The target was a DUF86 domain-containing protein from Cyanobacteriota. Its binding site was a largely helical surface with an adjoining loop, where hydrophobic side chains lay among charged ones. All structures and binding outcomes described here were computed predictions, and none was measured in an experiment.

Target sequence: MPDPNLTLQLLMQIDEAMQRIHWRFENIQTPEDFTRDRSGLDRLDAIAMMLIALGETIKRLDTHLGNRLSDLYPEIDWTAIKGIRNVLAHNYFSIDPEEVYKICSTDLQALANTLTQLRSQF

The starting design was an 87-residue minibinder: SYFDMTLEESIEVAEEMAEEADEEDRPIIEKFLEPLRRLAAGDDPDLEAHDEAFDRLIENVSFDIETQGILLIISLKFKEEARRRQQ

The binder's fourth helix lay across target Met49, Ile52 and Ala53, while its N-terminal loop reached target Asp45, Phe93 and Ile95. Each round added mutations to the baseline, the best binder so far.

In round 1, p.Ile58Arg + p.Glu66Asp + p.Gln68Val scored far below the starting design and gave no reliable pose. Binder Ile58 had rested against target Arg60, and Glu66 had formed salt bridges with target Arg20 and Arg24. An arginine facing Arg60 might have been repelled, and the shorter aspartate might have fallen short of its partners.

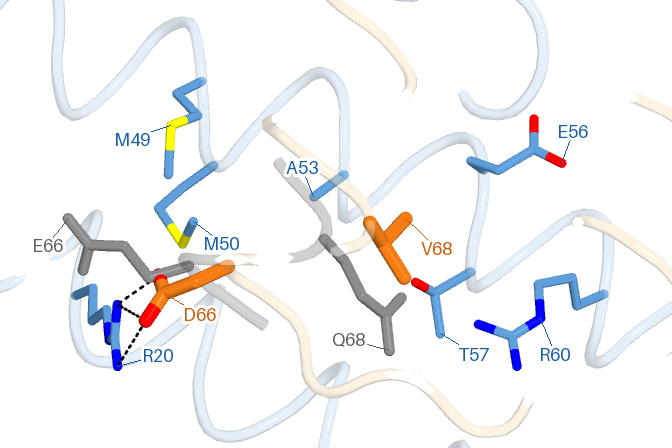
Binder p.Glu66Asp + p.Gln68Val near target Arg20, Met49, Ala53 and Arg60, with old side chains in gray, new ones in orange and target residues in blue. Here and below, any dashes link polar atoms that lie close in one sampled model; some don't hold up in repeat predictions, and the text doesn't count them.

Round 2 introduced p.Leu76Met + p.Glu80Ala, which was predicted to stabilize the complex and became the baseline. Met76 kept the leucine's contacts with target Arg85 and Phe93 and also reached Ile52. Ala80 still touched target Phe93 but left Tyr92. Flexible methionine may have fitted the surface better, while alanine removed a charge from beside aromatic rings; their contributions were not separated.

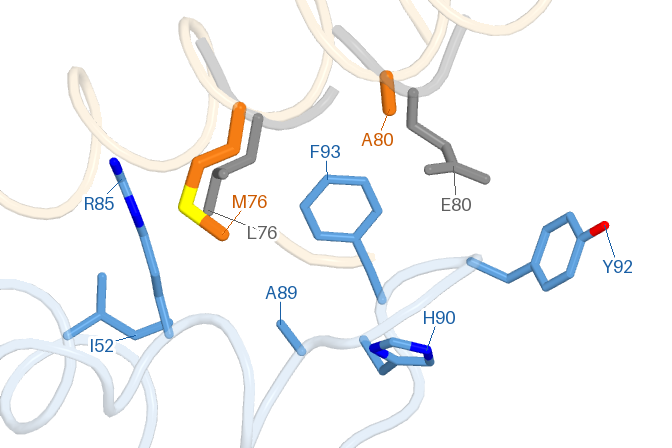
Binder p.Leu76Met + p.Glu80Ala with target Ile52, Arg85, Tyr92 and Phe93.

With p.Gln68Ile + p.Lys79Tyr + p.Arg84Glu, round 3 scored below the baseline. Ile68, like the glutamine, only grazed the target, position 79 had no lasting contact in either form, and Glu84 just brushed target Tyr92. Binder Ile65 gained target Gln13, while Glu66 lost its packing against Met49. These small shifts did not clearly explain the decline.

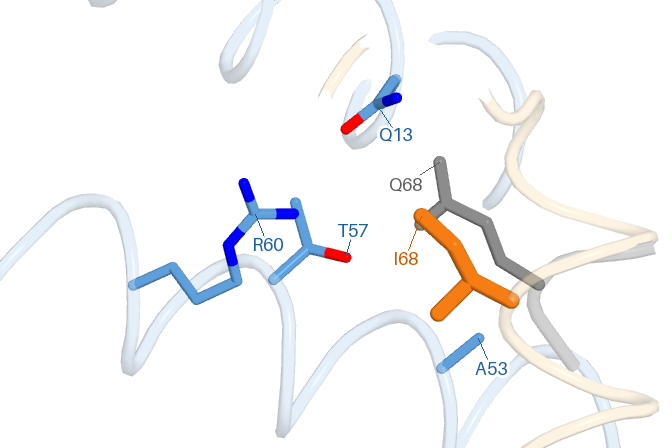
Binder p.Gln68Ile beside target Gln13, Ala53, Thr57 and Arg60.

In round 4, p.Glu66Pro + p.Leu72Met was predicted to destabilize the complex greatly, leaving its arrangement uncertain. Proline could not replace the salt bridges of binder Glu66 and, lacking a backbone amide hydrogen, may have disturbed the fourth helix. Leu72 had leaned on target Ala53 and Glu56, but the effect of methionine there remained unknown.

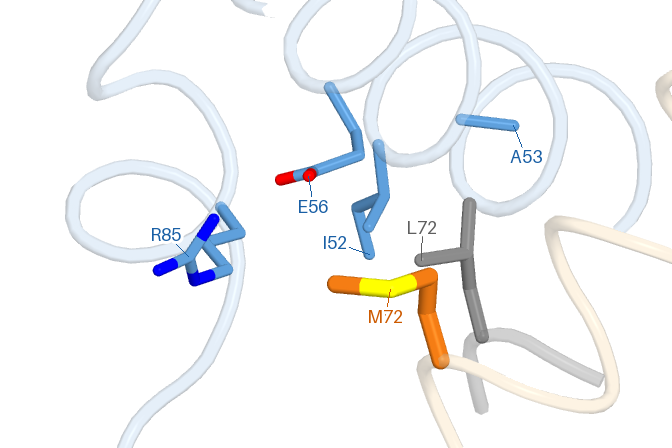
Binder p.Leu72Met among target Ile52, Ala53, Glu56 and Arg85.

Round 5 tested p.Glu20Asp + p.Ile65Pro and scored far below the baseline, with no dependable pose. Binder Glu20, in the first helix, had made no persistent target contact, whereas Ile65 had fitted against target Glu16, Met50 and Ala53. Replacing that branched hydrophobic side chain with proline was the likelier cause.

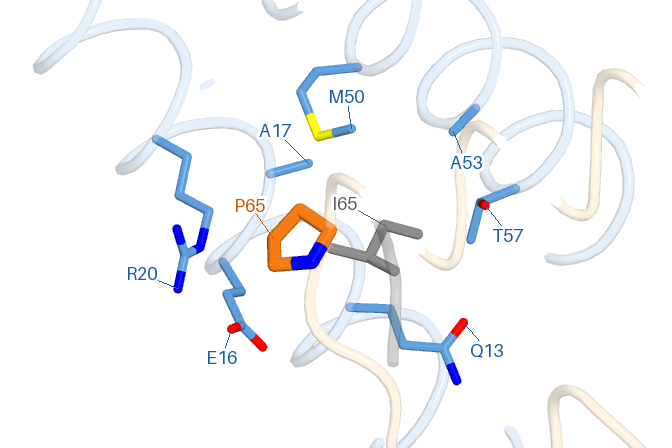
Binder p.Ile65Pro near target Glu16, Ala17, Met50 and Ala53.

The mutations of round 6, p.Ser1Thr + p.Phe3Leu + p.Lys77His, brought a large predicted destabilization. Binder Phe3 had spanned target Asp45, Ala48, Met49, Ile52, Phe93 and Ile95; leucine retained only Asp45. Thr1 lost the serine's hydrogen bond to that aspartate, and binder Met76 slipped off target Arg85. His77 touched target Tyr92 as well as Phe93, which apparently could not compensate.

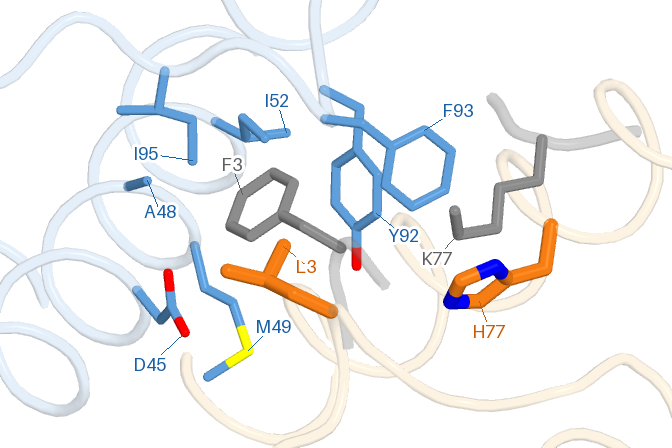
Binder p.Phe3Leu + p.Lys77His with target Asp45, Met49, Tyr92, Phe93 and Ile95.

Round 7 combined p.Phe3Leu + p.Ile65Phe, scored far below the baseline and could not be placed with confidence. It removed an aromatic ring from the broad patch around target Ile52 and put one beside target Met50 and Ala53. The first site may have been underfilled and the second crowded.

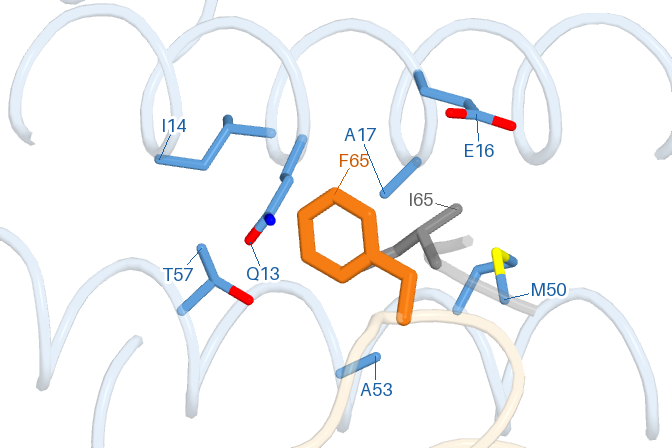
Binder p.Ile65Phe near target Gln13, Ala17, Met50 and Ala53.

In round 8, p.Phe3Met + p.Met76Gln was predicted to destabilize the complex severely. Met3 reached target Asp45 and Ile95 but missed the rest of the phenylalanine's patch. Polar Gln76 gave up the methionine's packing on target Ile52, Arg85 and Phe93, merely skimming Arg85 and Tyr92. Although binder Glu66 gained target Met50, both mutated positions lost hydrophobic contact, a plausible cause of the drop.

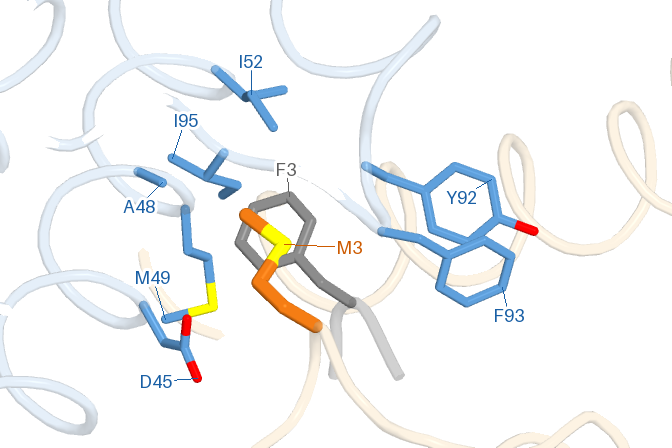
Binder p.Phe3Met against target Asp45, Met49, Ile52, Phe93 and Ile95.

For round 9, p.Ile58Val + p.Glu66Gln + p.Met76Lys scored far below the baseline and yielded no trustworthy pose. Valine shortened the side chain facing target Arg60, glutamine removed the charge paired with target Arg20 and Arg24, and lysine brought a positive charge toward target Arg85. Any of these could have contributed.

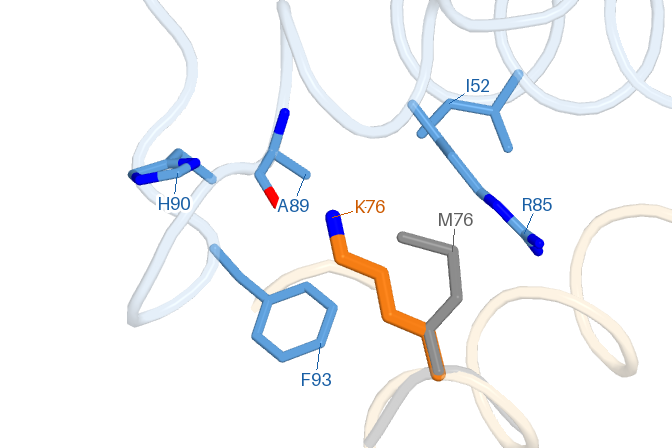
Binder p.Met76Lys, with the variant laid onto the earlier design's pose, near target Ile52, Arg85 and Phe93.

Round 10 paired p.Ile65Phe + p.Ile70Tyr. The predicted destabilization was large, and no convincing pose emerged. Binder Ile65 had contacted target Glu16, Met50 and Ala53, and Ile70 had contacted Met49. Aromatic rings may have been too bulky for this close approach between helices, though neither was tested alone.

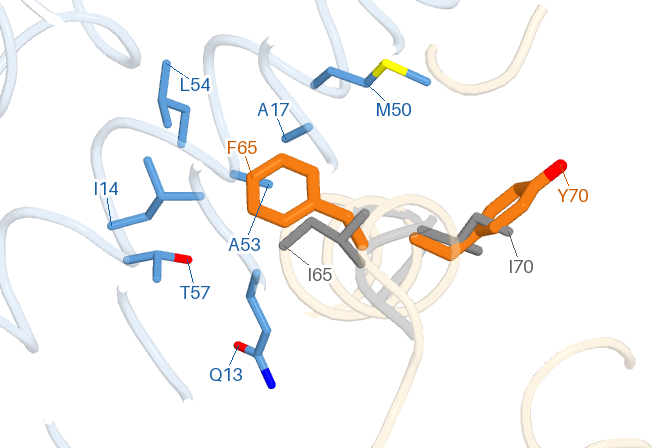
Binder p.Ile65Phe + p.Ile70Tyr with target Ala17, Met50, Ala53 and Leu54.

In round 11, p.Ile58Met + p.Gln68Ile + p.Leu72Gly scored above the baseline and replaced it. Ile68 settled against target Ala53 and Glu56, where Leu72 had been, while Gly72 only grazed Ile52 and Arg85. In the third helix, Met58 made a backbone hydrogen bond with target Arg60 in place of the earlier packing, Phe54 met target Glu56 and Arg85, and Asp55 formed a salt bridge with target Lys59. Meanwhile, binder Glu66 lost its salt bridges and Ile70 left target Met49.

Ile68 had hardly touched the target in round 3, when Leu72 was present. Removing the leucine may therefore have let the binder reseat and engage its third helix, although no single mutation could be credited.

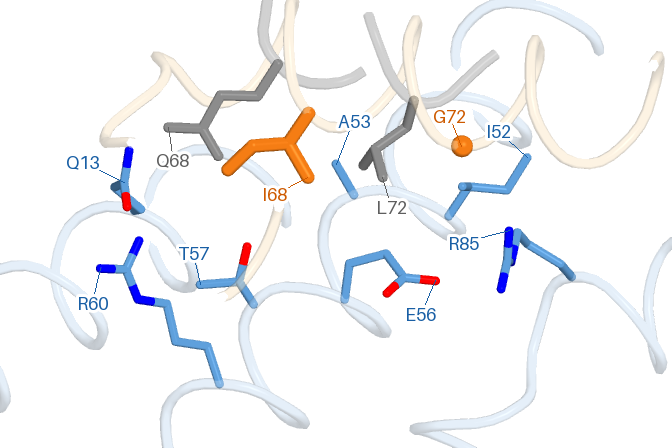
Binder p.Gln68Ile + p.Leu72Gly beside target Ile52, Ala53, Glu56 and Arg85.

Round 12 applied p.Phe54Val + p.Phe63Tyr + p.Met76Lys and scored far below the new baseline. Val54 lost the ring's contacts with target Glu56 and Arg85, while Tyr63 preserved a backbone hydrogen bond with target Gln13. Lys76 still touched target Ile52, but traded packing on Arg85 and Ala89 for Phe93 and a hydrogen bond to the Arg85 backbone. Binder Glu59 and Val61 also lost contacts with target Arg60. A loosened third helix and a charge in a hydrophobic site probably outweighed Glu66 regaining its salt bridge with target Arg20.

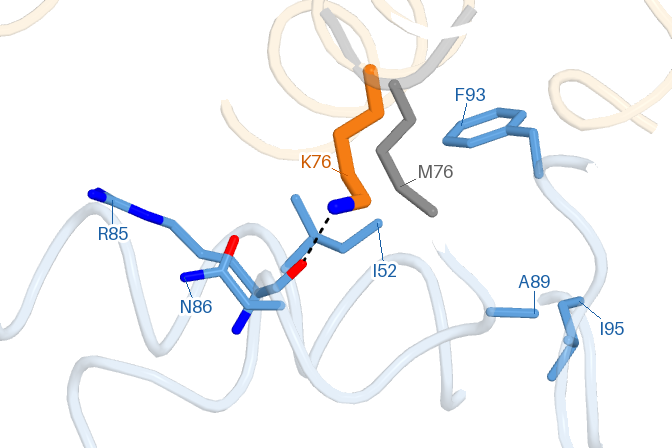
Binder p.Met76Lys among target Ile52, Arg85, Ala89 and Phe93.

In round 13, p.Ile65Leu + p.Glu66Leu + p.Ile68Thr was predicted to destabilize the complex. Both leucines kept their predecessors' partners, including target Met50 and Ala53 for position 65 and Met49 for position 66. Smaller, polar Thr68 held target Ala53 but lost Glu56. Binder Tyr2 gained target Met49, while Glu59 stopped packing against Arg60 and Thr63. The lost packing offered a possible explanation.

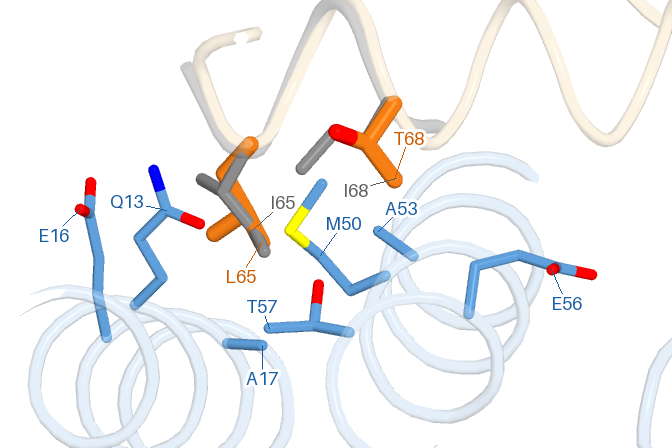
Binder p.Ile65Leu + p.Ile68Thr near target Gln13, Met50, Ala53 and Glu56.

Round 14, p.Phe54Tyr + p.Glu59Gln + p.Asp64Pro, scored about level with the baseline and was not carried forward. Tyr54 kept its ring against target Glu56 and Arg85 and added hydrogen bonds to both. Gln59 matched the glutamate's contacts with target Arg60 and Thr63, and position 64 remained at the fringe of Gln13. Binder Met58 exchanged its hydrogen bond with target Arg60 for packing on Glu56. Gains and losses may have cancelled, particularly since new hydrogen bonds must replace those made with water.

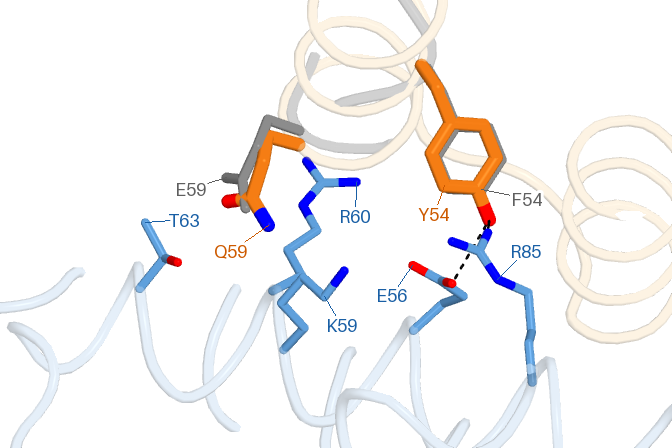
Binder p.Glu59Gln + p.Phe54Tyr with target Glu56, Arg60, Thr63 and Arg85.

With p.Phe3Lys + p.Gly69Val + p.Arg83Leu, round 15 was predicted to destabilize the complex sharply. Lys3 formed a salt bridge with target Asp45 but abandoned the ring's hydrophobic patch. Val69 pressed against target Met49, and Leu83 retained little of the arginine's contact with Tyr92. Binder Ser1 and Met58 lost hydrogen bonds, although Ser62 gained one with target Arg60 and Glu66 paired with Arg20. The new polar contacts seemed a poor exchange for aromatic packing.

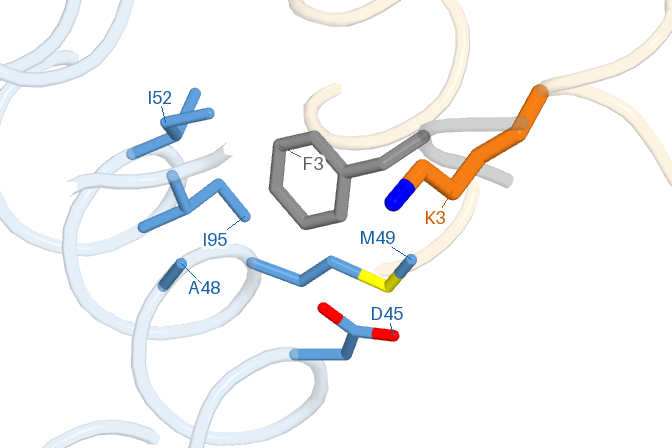
Binder p.Phe3Lys near target Asp45, Ala48, Met49, Ile52 and Ile95.

In round 16, p.Glu59Arg + p.Ser62Asn + p.Gly69Tyr scored far below the baseline, and its pose was unresolved. Binder Glu59 had lain against target Arg60, so reversing its charge risked repulsion; Ser62 had been peripheral. Gly69 had sat just off target Met49, Ile52 and Ala53, where tyrosine may have found too little room.

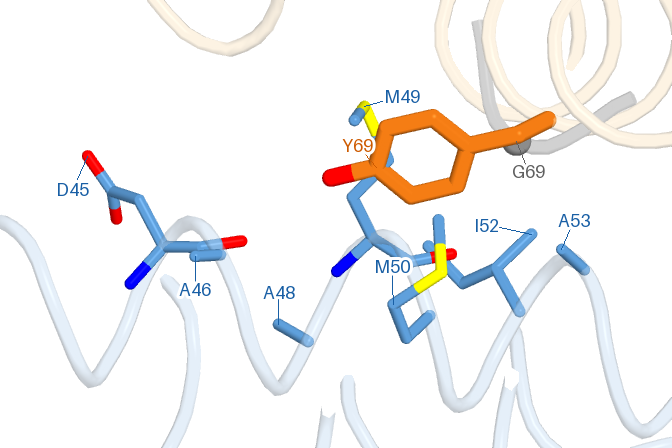
Binder p.Gly69Tyr, with the variant laid onto the earlier design's pose, near target Met49, Ile52 and Ala53.

The best design was that of round 11, carrying p.Ile58Met + p.Gln68Ile + p.Leu72Gly + p.Leu76Met + p.Glu80Ala. It scored far above the starting design, and its interface was predicted with confidence.

Final sequence: SYFDMTLEESIEVAEEMAEEADEEDRPIIEKFLEPLRRLAAGDDPDLEAHDEAFDRLMENVSFDIETIGILGIISMKFKAEARRRQQ

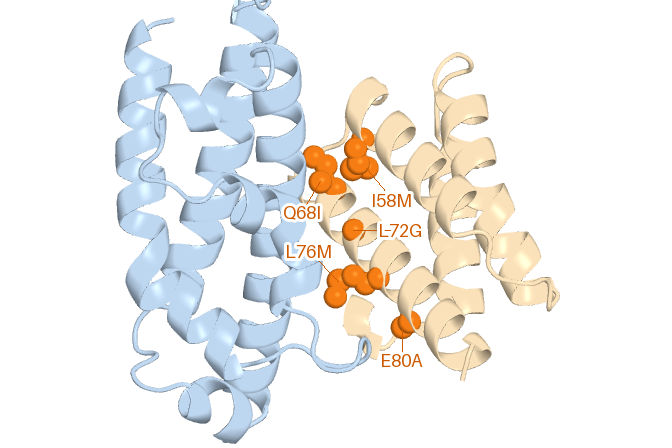
The whole final complex, with the target in pale blue, the binder in pale orange and side chains differing from the start as orange spheres.

For this target, the predictions favored hydrophobic side chains matched to the available space, though grouped mutations left individual effects uncertain. Binder position 3 suited phenylalanine, covering target Ala48, Met49, Ile52 and Ile95. Isoleucines at 65 and 68 suited the surface around target Ala53, and methionine at 76 suited Ile52, Arg85 and Ala89. Glycines at 69 and 72 and alanine at 80 appeared to allow a close approach. Along the third helix, the favored arrangement placed an aromatic ring at 54 against target Glu56 and Arg85, Asp55 opposite Lys59, and backbone hydrogen bonds to Arg60.

The predictions disfavored designs that replaced binder Phe3, put glutamine or lysine at 76, enlarged position 69, placed a ring at 65, introduced proline at 65 or 66, or set arginine opposite target Arg60. Every design that replaced binder Glu66 also scored lower, although the best design did without its salt bridges. Overall, the modelled interface appeared to gain more from close, continuous packing than from added polar contacts.